# An antibody Fv against a Spirosomataceae nucleotidyltransferase

A phenylalanine on a helix was the most distinctive residue of the site on this target, a nucleotidyltransferase from Spirosomataceae (possibly a single domain of it). The site also included a neighbouring leucine and a stretch of strands and loops rich in aspartate. All structures and binding outcomes were computed, and none was measured.

Target sequence: MHTRTINIIRNYFRNKPVRKAYIFGSYARNEQSKDSDLDILVDIDSNENVSLFEFGRMLEDLKELLKVDIDLVAEDGLSKHIKPFIDKDKILIYER

Starting Fv: VH: EVQLVESGGGLVKPGGSLKLSCAASGFTFSKYHMSWVRQTPEKRLEWVAMISSKGYMIYYPDSVKGRFTISRDNAKNTLYLQMSSLRSEDTAMYYCARLELGIGLDYWGQGTLVTVSS VL: DIQMTQSPASQSASLGESVTITCLASQTIYKYLAWYQQKPGKSPQLLIYAADKLADGVPSRFSGSGSGTKFSFKISSLQAEDFVSYYCQQLNRIPPTFGGGTKLEIK

Here is the predicted structure of the unmutated complex.
Amino acid sequence: MHTRTINIIRNYFRNKPVRKAYIFGSYARNEQSKDSDLDILVDIDSNENVSLFEFGRMLEDLKELLKVDIDLVAEDGLSKHIKPFIDKDKILIYER
Amino acid sequence: EVQLVESGGGLVKPGGSLKLSCAASGFTFSKYHMSWVRQTPEKRLEWVAMISSKGYMIYYPDSVKGRFTISRDNAKNTLYLQMSSLRSEDTAMYYCARLELGIGLDYWGQGTLVTVSS
Amino acid sequence: DIQMTQSPASQSASLGESVTITCLASQTIYKYLAWYQQKPGKSPQLLIYAADKLADGVPSRFSGSGSGTKFSFKISSLQAEDFVSYYCQQLNRIPPTFGGGTKLEIK
Repeated sequence: MHTRTINIIRNYFRNKPVRKAYIFGSYARNEQSKDSDLDILVDIDSNENVSLFEFGRMLEDLKELLKVDIDLVAEDGLSKHIKPFIDKDKILIYER
Repeated sequence: EVQLVESGGGLVKPGGSLKLSCAASGFTFSKYHMSWVRQTPEKRLEWVAMISSKGYMIYYPDSVKGRFTISRDNAKNTLYLQMSSLRSEDTAMYYCARLELGIGLDYWGQGTLVTVSS
Repeated sequence: DIQMTQSPASQSASLGESVTITCLASQTIYKYLAWYQQKPGKSPQLLIYAADKLADGVPSRFSGSGSGTKFSFKISSLQAEDFVSYYCQQLNRIPPTFGGGTKLEIK
């Protein structure tokens, strides 16, 4: 994954209610194709309330900035069946 | 043309299980969040489950948490709802609906009826 | 959970009149509110999103307004096909709760 891409993501999250951000999935394993979504896991600041509309805004902003399909996942909604696989592959890219 | 077609409803006894399916067509299924919504005999609408486009995020209300499981198979363009430990208050028409963040539930299926009765 | 109190539960009106339906949220939902129409025997259909934006193909006689906790839905110049049920839904927080519905009946 390109350092420039990571820096764009880091700069985007600096003014958002996000404590930590990770990449996971094919981009974290260097197995991505042209059609792969960039999977981003975020830990939302517990003192902030993030609406479904605010979450959707962050998703659309990242799609526009990075010119790839984004899948943005909040840690508090993470499926218990998927969590072990994500925890195995995830790479921390942003921390407040 | 966006189409959502639910199936798998029926009559089941309390404590029983049932699995609903929703066949999606007319849009790129794997790019959309999906939801199940039910309508009770009293015509109340109740949100039942949400799953993100790739299945990573899943949410339930307390009323069904632990008893219902939403899932999707993006290769088959199909959404599922596994219901277990069914109660009489779960009797409802169950709708499959597409969720677009920033808009809401923009397309709904025609529903499948679930009746939980002795 | 955010409670949505929709009123009235039922309302009568004549063709060509205007009606207003309200939804009250138990806490602010900003503008994250949708309105749905449901004809008898059919599934709900989205009419209004983000409190005041018409969904594609929805006639301009339908309108929405409000922010924060109080929202209104108006039908101007009622047509025969409008005498059906209407629901609001908040989309600010999970669970995205619905109002109790309003059945509109012809006088």

Residues were numbered sequentially along each chain, without an antibody numbering scheme. Each variant was built on the template, meaning the best design so far, and compared with it. Replacements were carried forward only when their variant became the template.

## The aspartate patch and its neighbouring loop

Heavy-chain K54H + light-chain Y32Q: predicted binding deteriorated sharply versus the template. Heavy-chain Lys54 had formed a salt bridge with target Asp39 and lain against target Asp37 and Asp71, while light-chain Tyr32 had covered target Ser51 and Phe53. A mostly neutral histidine would suit the acidic patch less well, and glutamine offers no aromatic face. The variant could not be placed reliably on the target, so both explanations were inferences.

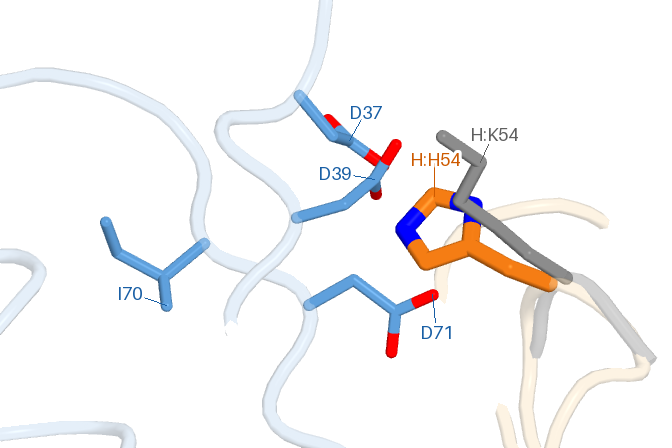
Heavy-chain K54H is laid onto the template's pose near target Asp37, Asp39 and Asp71, with the old side chain gray, the new one orange and target residues blue. Here and below, any dashes link polar atoms that lie close in one sampled model; the text follows the consensus of the predictions, so the two can differ.

In silico, the affinity of heavy-chain S53R + Y56P + Y59I declined steeply, and no dependable binding geometry emerged. Heavy-chain Tyr56 had nestled among target Phe24, Asp71, Val73 and Ile82, with a backbone hydrogen bond to target Ser79. Heavy-chain Tyr59 had hydrogen-bonded to target Asp76, while heavy-chain Ser53 had only grazed target Asp71. Losing two rings and constraining the loop with proline could each have contributed.

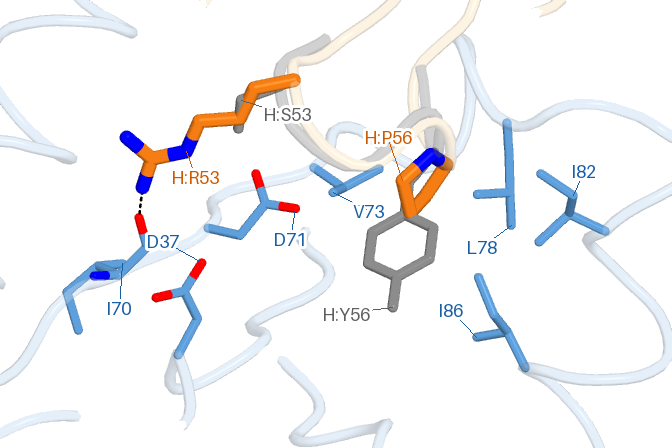
Heavy-chain Y56P + S53R are shown with target Asp37, Asp71, Val73 and Ile82.

## The helix face and the rim of the site

The computed binding call for heavy-chain Y59E + L101T + light-chain Y32H was a large loss. Heavy-chain Leu101 had rested on target Leu52 and Gly56, a nonpolar surface that threonine would cover less well. Glutamate at heavy-chain 59 risked repelling target Asp76, and the light-chain histidine offered target Phe53 a smaller ring. Without a trustworthy model of the complex, the new contacts remained unknown.

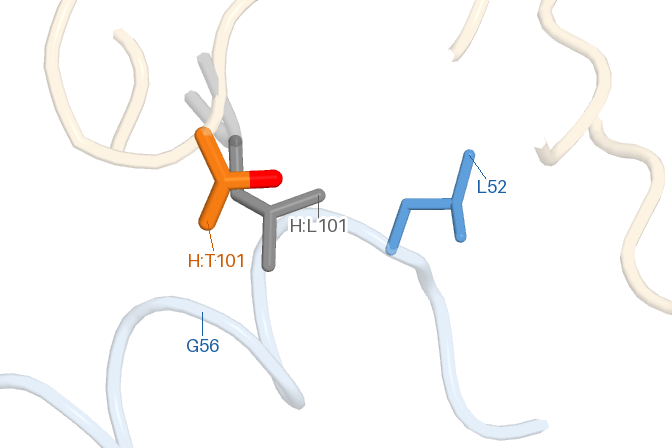
Heavy-chain L101T is shown beside target Leu52 and Gly56.

Light-chain Y32L + N92H: modelled binding fell far below the template's, with no reliable placement. Light-chain Asn92 had only brushed target Asn49, Ser51 and Leu52. Leucine kept light-chain 32 hydrophobic but removed the flat ring that had met target Phe53. That may have mattered, although the histidine could equally have fitted poorly.

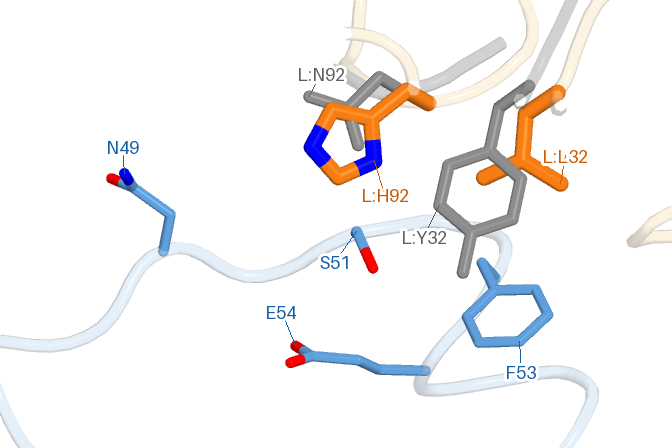
Light-chain N92H + Y32L are shown with target Asn49, Ser51 and Phe53.

In silico, the affinity of heavy-chain I103K + light-chain R93E declined relative to the template. Light-chain Arg93 had leaned on target Asn49 and hydrogen-bonded to it, whereas glutamate scarcely reached it. Heavy-chain Ile103 had lightly touched target Phe53, and lysine made no lasting contact. Either loss could have accounted for the decline.

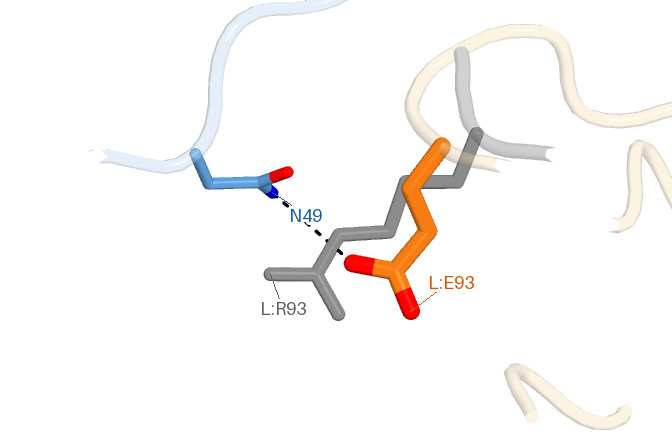
Light-chain R93E is shown next to target Asn49.

The predicted call for heavy-chain I58M + light-chain N92L + I94M was a large loss, and the complex was left uncertain. Heavy-chain Ile58 had lain against target Ser79 and shared a backbone hydrogen bond with target Gly77. Both light-chain residues had skimmed target Leu52. Methionine can make the same backbone bond, so the old contacts did not explain so large a drop.

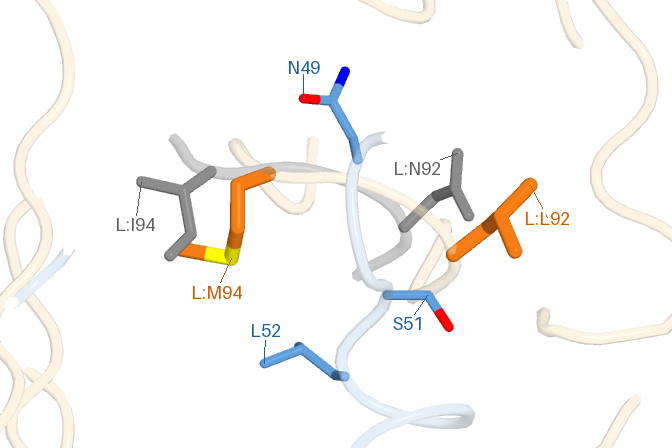
Light-chain N92L + I94M are shown with target Asn49, Ser51 and Leu52.

Heavy-chain I103H: predicted binding deteriorated versus the template. Isoleucine and histidine both made only glancing contact with target Phe53, leaving the result unexplained by contacts. Together with the earlier lysine variant, it hinted that this loop position preferred a nonpolar side chain.

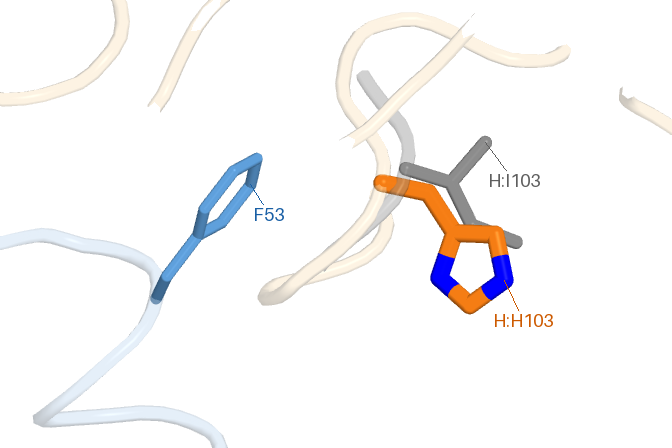
Heavy-chain I103H is shown beside target Phe53.

In silico, affinity dropped steeply for heavy-chain K31H + light-chain Y32A + N92T, which found no convincing position on the target. Heavy-chain Lys31 had formed a salt bridge with target Asp69, a pairing histidine would probably weaken. Alanine stripped away the light-chain ring that had covered target Phe53, and threonine altered a marginal contact nearby. Their effects could not be separated.

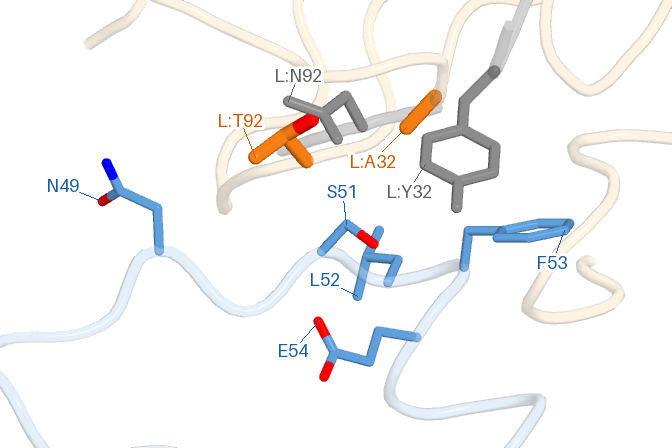
Light-chain N92T + Y32A are shown with target Asn49, Ser51, Leu52 and Phe53.

## The aromatic contacts

The computed call for heavy-chain Y59F + light-chain Y32W was a loss. Both positions stayed aromatic, yet the binding geometry became uncertain. Phenylalanine lacks the hydroxyl that presumably linked heavy-chain Tyr59 to target Asp76, and tryptophan may have been too bulky to sit over target Ser51 and Phe53 as tyrosine had.

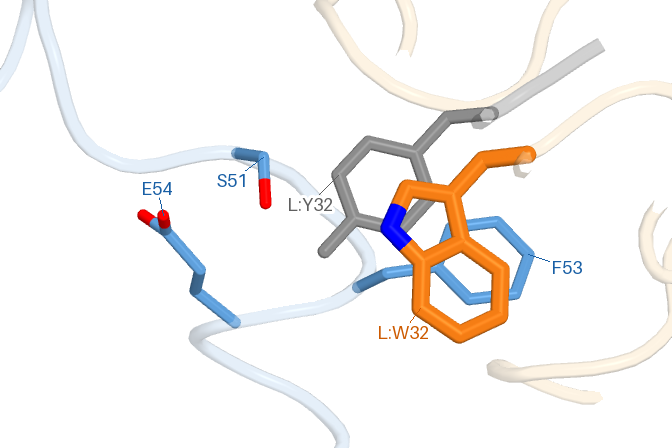
Light-chain Y32W is shown with target Ser51, Phe53 and Glu54.

Heavy-chain Y56D: modelled binding weakened versus the template, with no reliable complex. This single replacement tied the loss directly to heavy-chain 56. Aspartate probably could not fill the hydrophobic space among target Phe24, Val73 and Ile82, and it would bring a negative charge close to target Asp71.

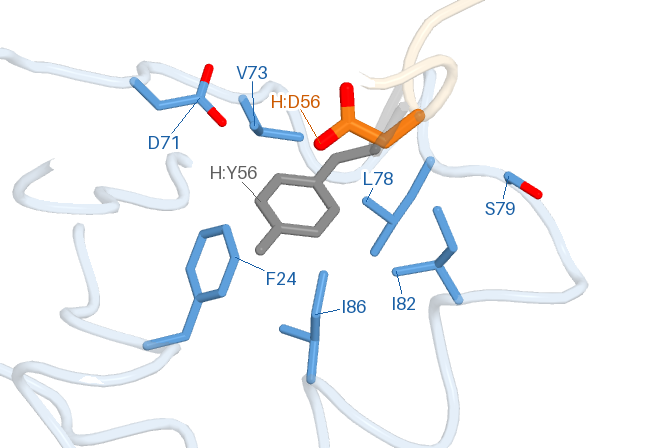
Heavy-chain Y56D is shown among target Phe24, Asp71, Val73, Ser79 and Ile82.

## The CDR3 loops along the helix

In silico, the affinity of heavy-chain G102M + light-chain I94Y improved, and this variant became the template. Heavy-chain Gly102 had hardly reached target Phe53, whereas methionine lay across target Phe53, Gly56 and Arg57. A glycine in a helix leaves a shallow hollow that a flexible, nonpolar side chain can occupy. Light-chain Tyr94 also pressed on target Leu52, which isoleucine had only grazed, while light-chain Leu91 lost its packing against target Phe53. Added nonpolar contact plausibly explained the gain, but this variant alone could not assign it to either replacement.

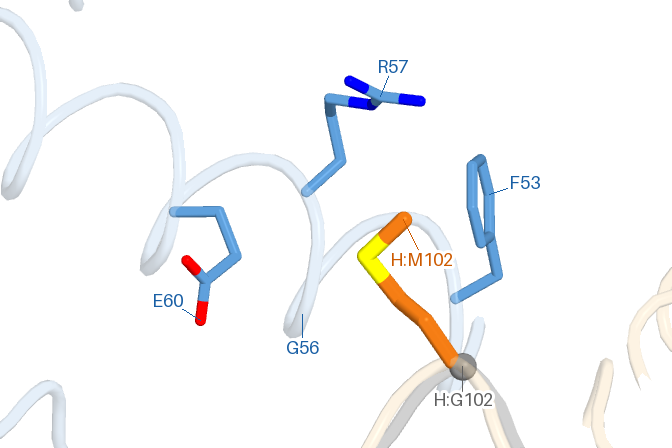
Heavy-chain G102M is shown with target Phe53, Gly56, Arg57 and Glu60.

The predicted call for heavy-chain K31Y + L101I + light-chain N92F was a large loss, with no dependable placement. In the new template, heavy-chain Lys31 had formed salt bridges with target Asp37 and Asp69, which tyrosine cannot make. Heavy-chain Leu101 had fitted against target Leu52 and Gly56, and light-chain Asn92 had shared a backbone hydrogen bond with that leucine. Isoleucine's different branching and phenylalanine's bulk might have disturbed these close contacts.

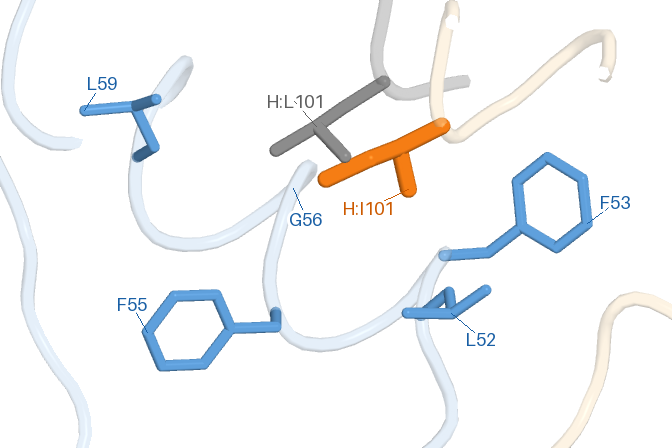
Heavy-chain L101I is shown with target Leu52, Phe55, Gly56 and Leu59.

Heavy-chain Y59F + light-chain Y32W + N92E: computed binding deteriorated sharply versus the template. Heavy-chain Phe59 stayed against target Gly77 but lost both the hydrogen bond and the packing with target Asp76. Light-chain Trp32 met target Arg57 in place of Phe53, although light-chain Leu91 regained contact with that phenylalanine. Light-chain Glu92 lost the backbone bond to target Leu52 and merely brushed target Ser51 and Phe53. The missing hydrogen bonds and displaced ring were all plausible causes. Because the template had changed since Y59F + Y32W was tried, the steeper loss could not be pinned on N92E.

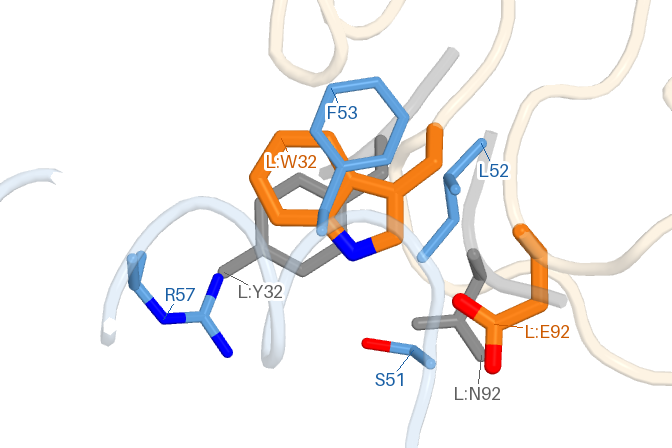
Light-chain N92E + Y32W are shown with target Ser51, Leu52, Phe53 and Arg57.

In silico, the heavy-chain G104A variant's affinity declined relative to the template. Neither residue touched the target consistently, so contacts offered no explanation. Glycine may have allowed a loop shape that alanine's methyl group hindered.

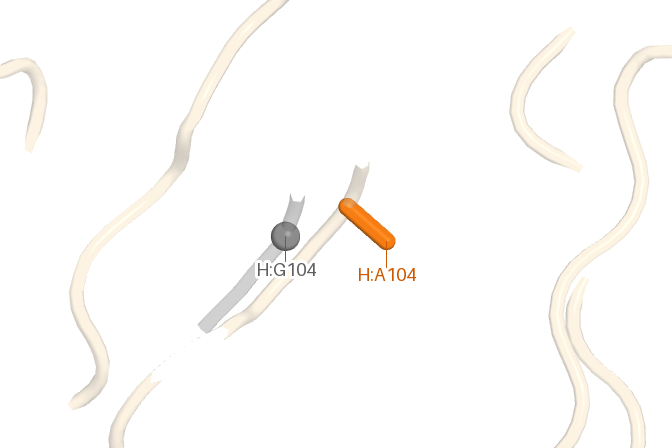
Heavy-chain G104A is shown with no target residue close enough to draw.

## The strand and the start of the helix

The computed call for heavy-chain H33Y + S52N + light-chain R93E was a gain, and all three replacements entered the template. Neither heavy-chain position had held a steady target contact before. Now heavy-chain Asn52 hydrogen-bonded to target Asp71, its amide reaching farther than serine's hydroxyl, and heavy-chain Tyr33 lightly touched target Phe55 and Leu72. Light-chain Glu93 grazed target Asn49.

R93E had earlier appeared in a losing variant, where it removed a hydrogen bond. By this stage light-chain Arg93 only skimmed target Asn49 and Val50, so there may have been less to lose. Whether glutamate itself helped remained unknown.

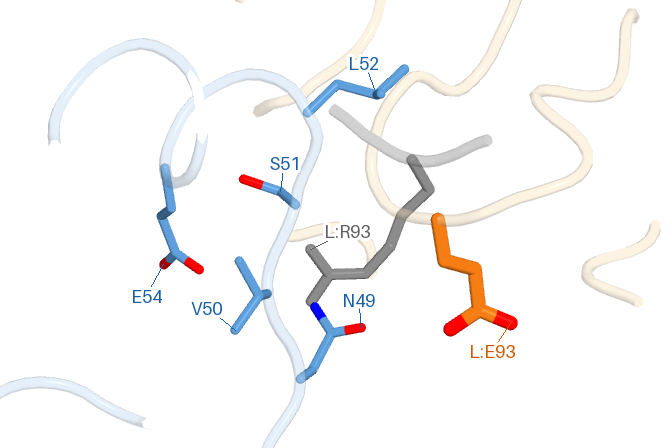
Light-chain R93E is shown near target Asn49, Val50 and Ser51.

Heavy-chain N52S + K54P: predicted binding deteriorated versus the template. Returning to serine removed the hydrogen bond to target Asp71. Proline still lay against that aspartate but lacked the salt bridges that heavy-chain Lys54 had made with target Asp37 and Asp39. The result fitted an acidic patch that favored hydrogen-bond donors and positive charge, without showing which mattered more.

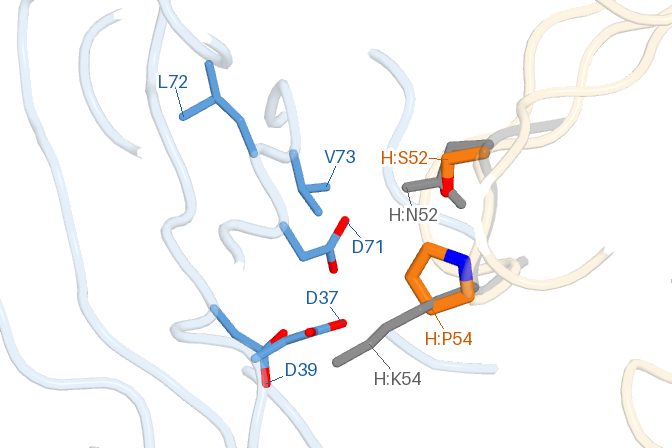
Heavy-chain K54P + N52S are shown with target Asp37, Asp39 and Asp71.

In silico, the light-chain Y94I variant's affinity improved over the template, and the restored isoleucine was kept. Both side chains sat against target Leu52, so the contacts did not distinguish them, though a compact aliphatic group may have fitted better. The reversal suggested that heavy-chain G102M had driven the earlier paired gain, with the caveat that other positions had since changed.

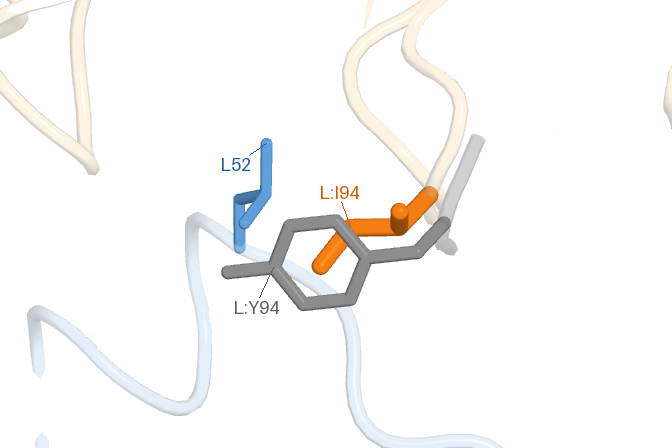
Light-chain Y94I is shown beside target Leu52.

The predicted call for heavy-chain Y33G was a loss. Heavy-chain Tyr33 had made light contact with target Phe55, Leu59 and Leu72, and glycine kept none of it. Heavy-chain Met50 also lost its packing against target Leu52, while light-chain Asn92 gained a backbone hydrogen bond to that residue. The ring may have filled space and supported its neighbours more than its faint contacts implied.

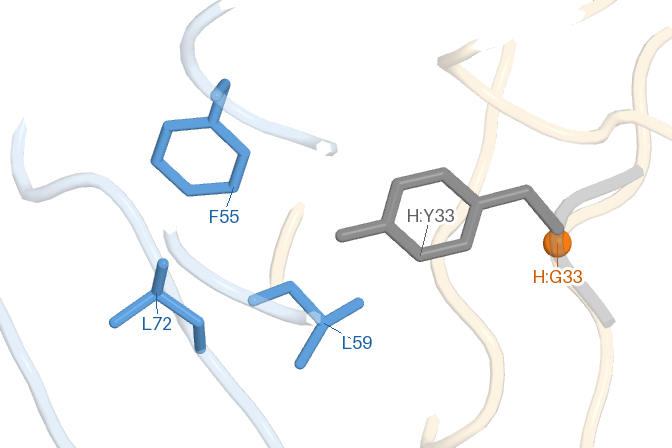
Heavy-chain Y33G is shown with target Phe55, Leu59 and Leu72.

## The whole interface

The best design was the light-chain Y94I variant, which differed from the start by heavy-chain H33Y + S52N + G102M + light-chain R93E. Its predicted binding was far better than the starting design's, and its interface was modelled with confidence.

Final Fv: VH: EVQLVESGGGLVKPGGSLKLSCAASGFTFSKYYMSWVRQTPEKRLEWVAMINSKGYMIYYPDSVKGRFTISRDNAKNTLYLQMSSLRSEDTAMYYCARLELMIGLDYWGQGTLVTVSS VL: DIQMTQSPASQSASLGESVTITCLASQTIYKYLAWYQQKPGKSPQLLIYAADKLADGVPSRFSGSGSGTKFSFKISSLQAEDFVSYYCQQLNEIPPTFGGGTKLEIK

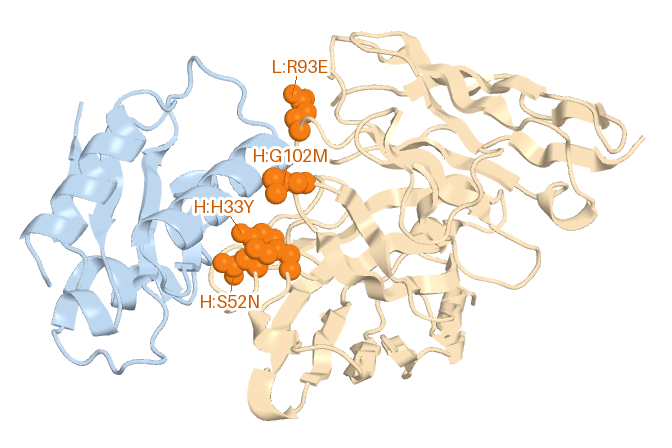
The whole final complex is shown with the target pale blue, the binder pale orange and the side chains that differ from the start as orange spheres.

Along the target helix from Leu52 to Arg57, the predictions favored nonpolar cover: leucine and methionine at heavy-chain 101 and 102, tyrosine at light-chain 32 against target Phe53, and heavy-chain Met50 with light-chain Leu91 and Ile94 around target Leu52. Opposite target Asp37, Asp39, Asp69 and Asp71, they favored lysines at heavy-chain 31 and 54 and a hydrogen-bonding asparagine at heavy-chain 52. Heavy-chain Tyr56 and Met57 covered the hydrophobic surface around target Val73, heavy-chain Tyr59 hydrogen-bonded to target Asp76, and the backbones of heavy-chain 56 and 58 paired with target Ser79 and Gly77.

Single replacements gave the clearest predicted warnings: aspartate at heavy-chain 56, glycine at heavy-chain 33, histidine at heavy-chain 103, alanine at heavy-chain 104 and tyrosine at light-chain 94. On the weaker evidence of combined replacements, the predictions also favored keeping the two lysines, heavy-chain Tyr59 and Leu101, and light-chain Tyr32 and Asn92.